The target is the ATP-cone domain of the transcriptional repressor NrdR from Thermosipho melanesiensis.

Target sequence: VFVVKKDGKREKFDRAKILNGVMKACEKTNVTLEEIEKLVDDVVNDVQKSGNLEILTLEIGKLVMEKLKKLNGVAYVRFASVYKDFREIDQ

Starting nanobody, numbered sequentially along the chain: EVQLAESGGGLVEPGGSLRLSCAASGRISSINFMGWGRQAPGKQRELVATIFSSGGTIYVDSVKGRFTISRDNAKNTVYLQMNSLKPEDTAVYYCNANYKDEDGSTYFSWGQGTQVTVSS

All structures and all changes in binding described here are computed predictions, not measurements.

The first variant carries Y59E, in CDR2 of the nanobody, and scores below the starting design. Y59 makes a backbone-to-backbone hydrogen bond with target L33. Glutamate has the same backbone groups, yet the variant cannot be placed on the target with confidence. The tyrosine side chain may help hold this stretch of CDR2 in position for the bond. The starting design remains the reference, the best design so far and the one on which each new variant is built.

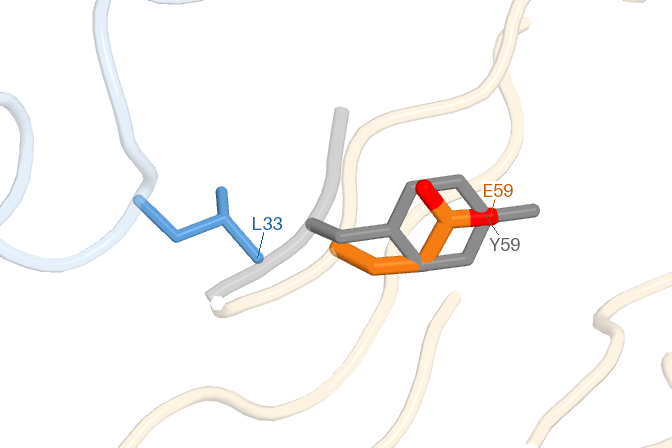
Y59E beside target L33, with the old side chain in gray, the new one in orange and target residues in blue. Each close-up shows one of several predicted models, with close polar atoms joined by dashes; the text follows the consensus of the predictions, so the two can differ.

With F52R, also in CDR2, predicted affinity falls sharply. F52 lies against target M23 and E27, whereas the arginine variant has no reliable docked arrangement. Arginine could in principle pair with E27, but it also brings a charge up to the methionine, and the loss of a nonpolar partner for M23 probably matters more. The reference keeps F52.

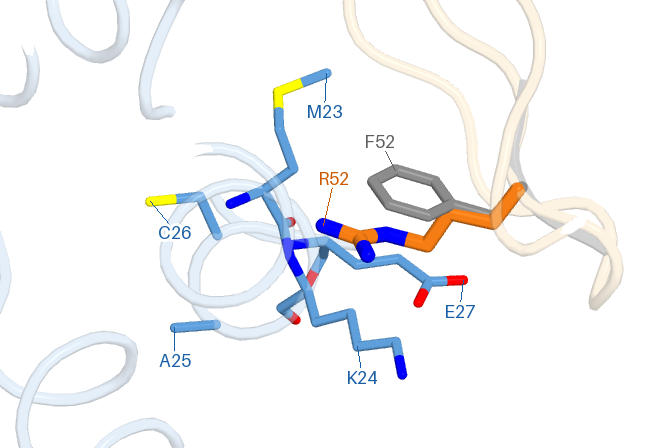
F52R, with the variant laid onto the earlier design's pose, near target M23, K24, A25, C26 and E27.

The triple mutation F33I, F52L and F108P is strongly disfavored by the calculation. It removes a phenylalanine from each CDR: F33 rests on target L19 and M23, F52 on M23 and E27, and F108 on A16 and L19. Together these rings cover a largely nonpolar stretch of target helix, and without them the model finds no convincing complex. The loss cannot be assigned to any one mutation from this variant, and the set is dropped.

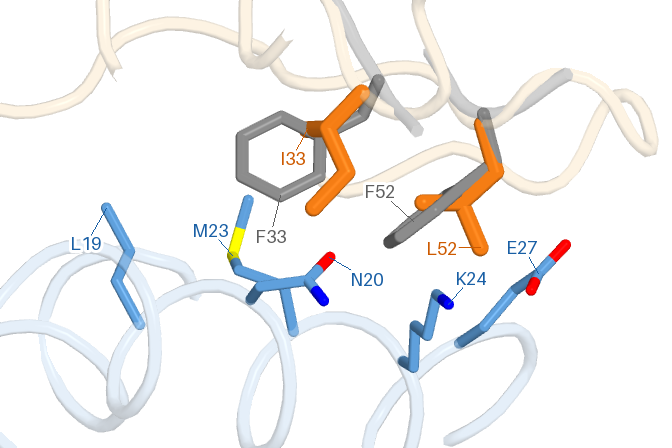
F33I and F52L, with the variant laid onto the earlier design's pose, near target L19, N20, M23, K24 and E27.

F33I alone gives a much poorer predicted binder than the reference. The CDR1 phenylalanine spans target L19 and M23, a helical turn apart, and with isoleucine the placement of the nanobody again becomes uncertain. Isoleucine is hydrophobic too, so the size and flat shape of the ring seem to be what counts. This mutation could account for the triple variant's result by itself, which leaves the effects of the other two unresolved. F33 stays.

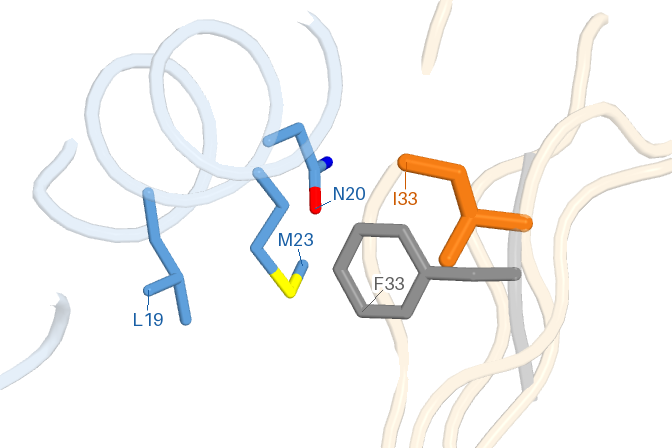
F33I near target L19, N20 and M23.

Predicted affinity rises with I58L, in CDR2. The isoleucine contacts target C26, T32 and L33, while the leucine keeps L33 and exchanges the other two for M23. The two side chains are the same size, but leucine branches one carbon farther from the backbone, which may let it settle better between the nonpolar M23 and L33. This variant becomes the reference.

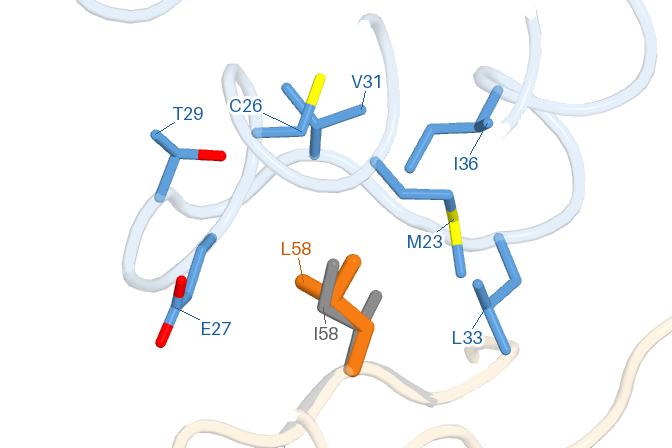
I58L among target M23, C26, E27, T29, V31, L33 and I36.

Y107R, in CDR3, is favored by the calculation over the I58L design. Tyrosine and arginine both only graze target A16, and no salt bridge appears at this position, so the contacts do not explain the gain. The mutation is kept, and the reference now carries L58 and R107.

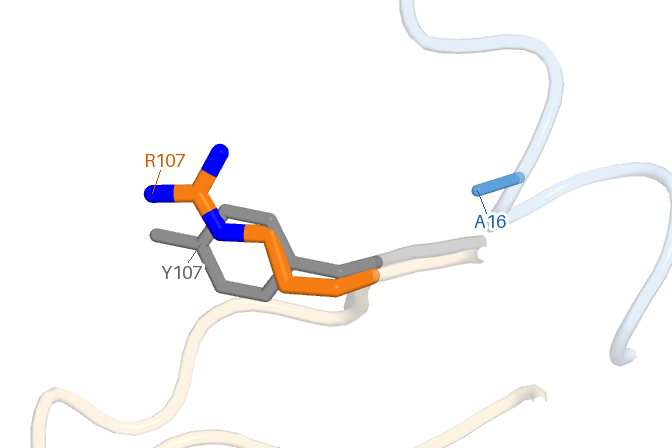
Y107R beside target A16.

Another CDR3 mutation, D103S, is inferior to the reference by the score. Neither aspartate nor serine holds a lasting contact with the target. Elsewhere, a backbone hydrogen bond that the reference makes between nanobody D61 and target E34 disappears. An indirect shift in the pose is possible, but nothing at position 103 itself explains the result. The reference is unchanged.

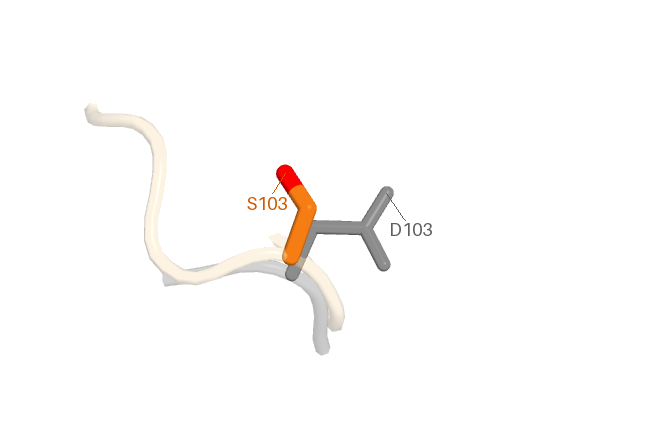
D103S, with no target residue close enough to be drawn.

The Y59L variant scores far below the reference. The backbone hydrogen bond from nanobody position 59 to target L33 is gone, and the leucine merely brushes target T32 and L33. The bond between nanobody D61 and target E34 is lost as well. Since an acidic and an aliphatic replacement both lower predicted affinity, the tyrosine probably has a structural role in presenting this part of the backbone to the target. Y59 is retained.

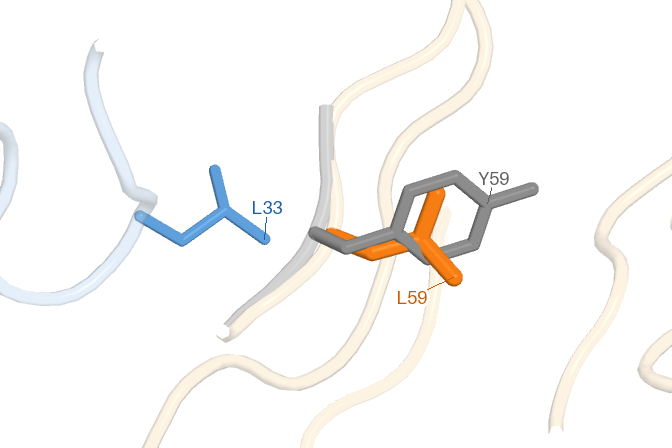
Y59L beside target L33.

Enlarging a CDR3 ring with F108W makes a poorer predicted binder. Tryptophan sits against target L19 just as phenylalanine does, but nanobody F33 loses its own contact with L19, and the bond from nanobody D61 to target E34 also drops out. The two rings share one target leucine, and the bulkier indole may crowd its neighbor off it. The reference keeps F108.

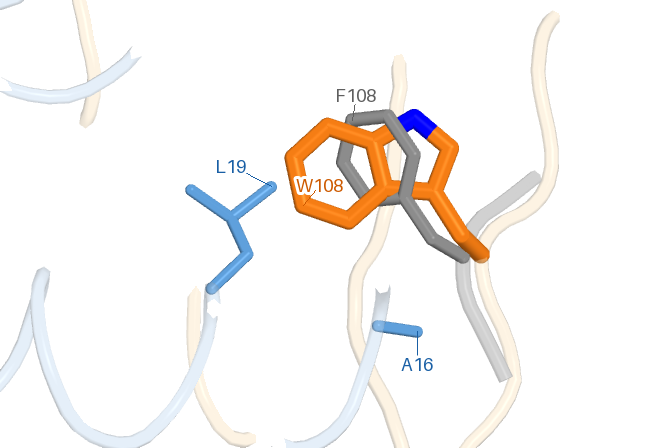
F108W near target A16 and L19.

T50Y, in CDR2, brings a large fall in predicted affinity. In the reference the small threonine is tucked against target M23 and L33, the same pair that nanobody L58 touches. With tyrosine, no well-defined complex emerges. There is probably too little room for an aromatic ring between these closely fitted surfaces, and the mutation is discarded.

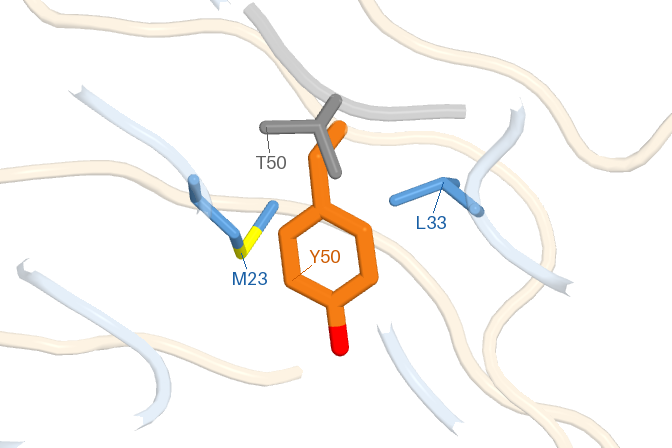
T50Y near target M23 and L33.

The calculation strongly disfavors S54L. The CDR2 serine donates a hydrogen bond to target E27, in a loop just past the helix that carries M23. Leucine cannot make that bond and finds no stable contact in its place. Hydrogen bonds from nanobody N32 to target N20 and from nanobody D61 to target E34 vanish too. This suggests that the small hydroxyl side chain helps fix the pose beyond its own site, and S54 stays.

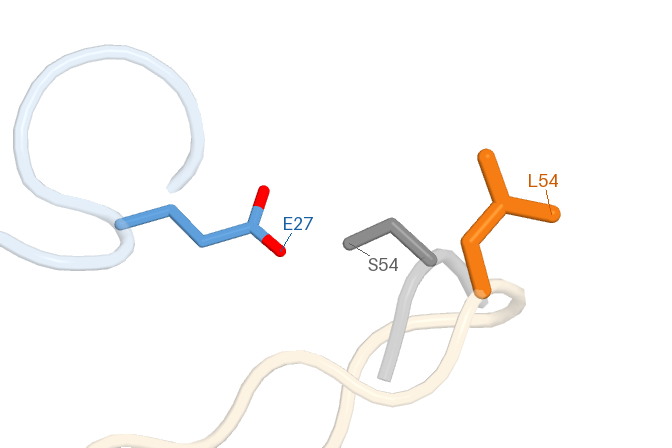
S54L beside target E27.

T50V scores below the reference. Valine has nearly the shape of threonine, with a methyl in place of the hydroxyl, and it keeps the contacts with target M23 and L33. Nanobody L58, however, no longer packs against M23. Even this small change seems to disturb the fit of a neighbor, which, like the tyrosine result, points to a tightly constrained site. Threonine is kept, despite its nonpolar partners on the target.

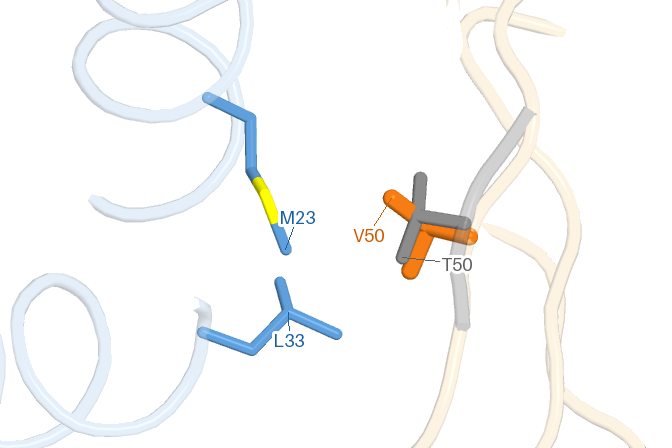
T50V near target M23 and L33.

Combining T50W, S54K and N98K gives a variant far inferior to the reference by the score. T50 contacts target M23 and L33, S54 bonds to E27, and N98, in CDR3, hydrogen-bonds to the backbone of A16 while resting against N20. The variant has no trustworthy pose. Tryptophan may be too large, as tyrosine appears to be, and long lysines may be unable to reproduce the hydrogen bonds of short side chains. These effects cannot be separated, and none of the mutations is carried forward.

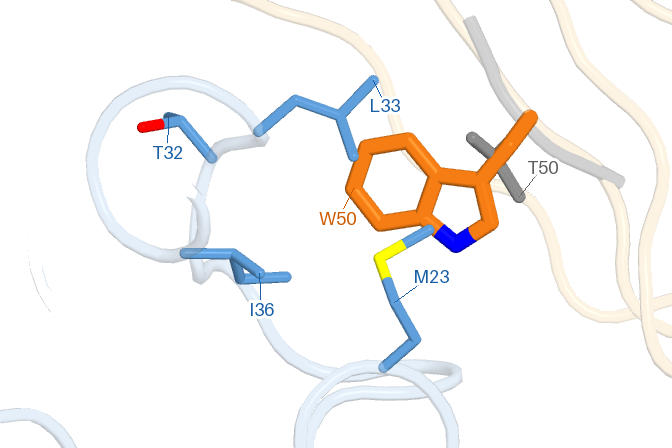
T50W, with the variant laid onto the earlier design's pose, near target M23, T32, L33 and I36.

The combination of F52L, E102Y and D103S is a better predicted binder than the reference. F52 touches target M23 and E27, and L52 keeps both while also reaching K24. CDR3 positions 102 and 103 have no persistent target contact before or after, and the hydrogen bond from nanobody N32 to target N20 is lost. Only position 52 visibly gains a contact, but this variant alone cannot apportion the credit. All three mutations enter the reference, including D103S, which scores lower as a single change in the earlier design.

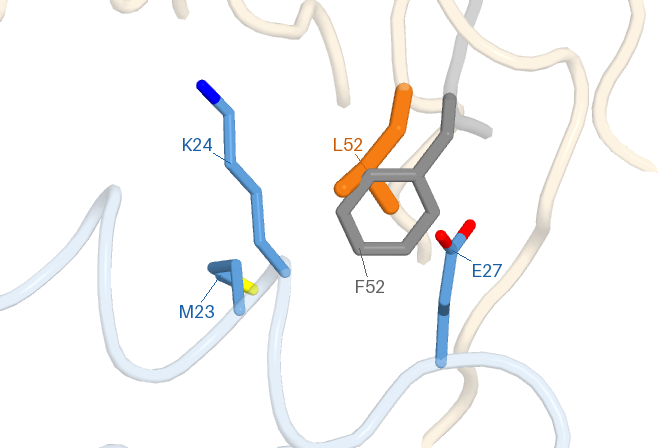
F52L near target M23, K24 and E27.

When L52F restores the phenylalanine, with Y102 and S103 left in place, predicted affinity drops steeply. This isolates position 52 and shows that leucine matters to the prediction in this background. Both side chains contact target M23, K24 and E27 here, so reaching K24 does not explain the difference. The smaller, branched leucine may simply fit the surface better than a rigid ring, while offering M23 the nonpolar partner that arginine does not. The reference keeps L52.

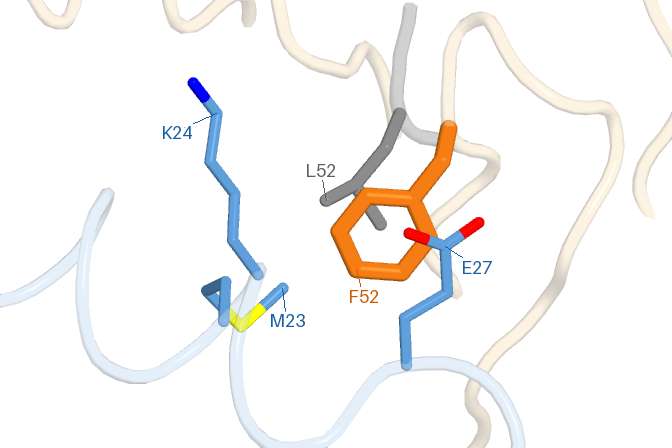
L52F near target M23, K24 and E27.

T106V, in CDR3, scores far below the reference. Threonine and valine both lie against target A16 and K17, so the contacts give no reason for so large a loss. The hydroxyl may help shape the loop or be more comfortable than a methyl near the lysine, though this is conjecture. T106 is retained.

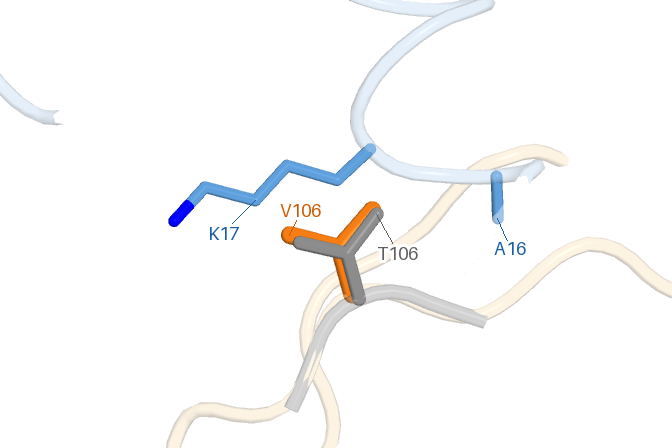
T106V near target A16 and K17.

Removing a CDR1 side chain with F33G yields a far poorer predicted binder. In the reference, F33 covers target L19, N20 and M23, and the glycine variant cannot be docked with any certainty. Glycine leaves that surface uncovered and may also loosen the loop. Together with F33I, this suggests that the full aromatic ring is needed, and the reference stands.

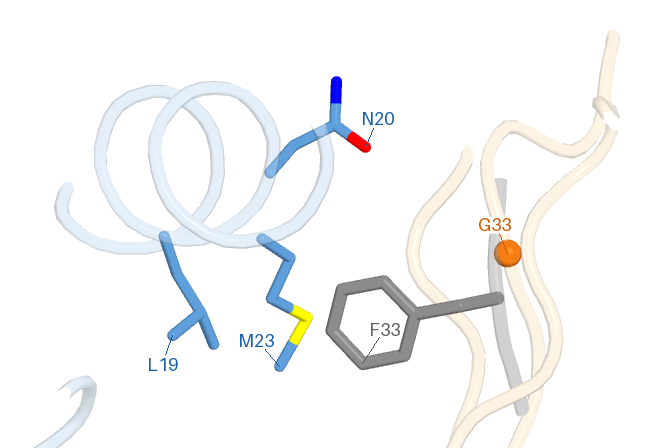
F33G near target L19, N20 and M23.

The best design overall carries F52L, I58L, E102Y, D103S and Y107R. It scores far above the starting nanobody, and its interface is predicted with moderate confidence.

Final sequence: EVQLAESGGGLVEPGGSLRLSCAASGRISSINFMGWGRQAPGKQRELVATILSSGGTLYVDSVKGRFTISRDNAKNTVYLQMNSLKPEDTAVYYCNANYKDYSGSTRFSWGQGTQVTVSS

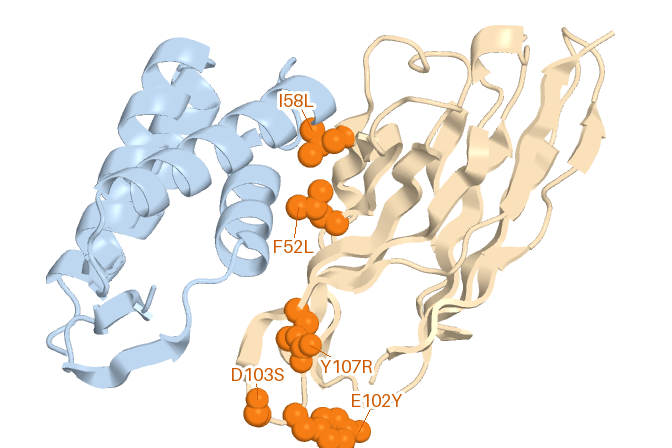
The whole final complex, with the target in pale blue, the nanobody in pale orange and the side chains that differ from the start as orange spheres.

The predictions favor a binder that closely covers the nonpolar helical surface formed by target A16, L19, M23, L33 and I36. On the nanobody, this means phenylalanine at 33 over target L19, N20 and M23, and phenylalanine at 108 over A16 and L19. Around target M23, they favor a small threonine at nanobody position 50 and leucines at 52 and 58, with L58 also meeting target L33 and I36. Framework L47 adds packing against target L33 and E37 and a backbone hydrogen bond to E37, though it is not varied here.

Polar contacts border this patch. The calculation prefers serine at nanobody position 54 for its bond to target E27, tyrosine at 59 for the backbone bond to target L33, and threonine at 106 beside target A16 and K17. Nanobody N98 bonds to the backbone of target A16 and, with nanobody N32, rests on target N20, but neither asparagine is tested alone. R107 is favored for no visible reason, and the separate contributions of Y102 and S103 in the final design are unresolved.

The predictions argue against a smaller side chain at nanobody position 33, a larger ring at 108, aromatic bulk at 50, and arginine or a return to phenylalanine at 52. They also disfavor replacing T50, S54, Y59 or T106 with aliphatic residues, and Y59 with glutamate. On this target, predicted affinity appears to depend more on the right shape at each position than on added size or hydrophobicity.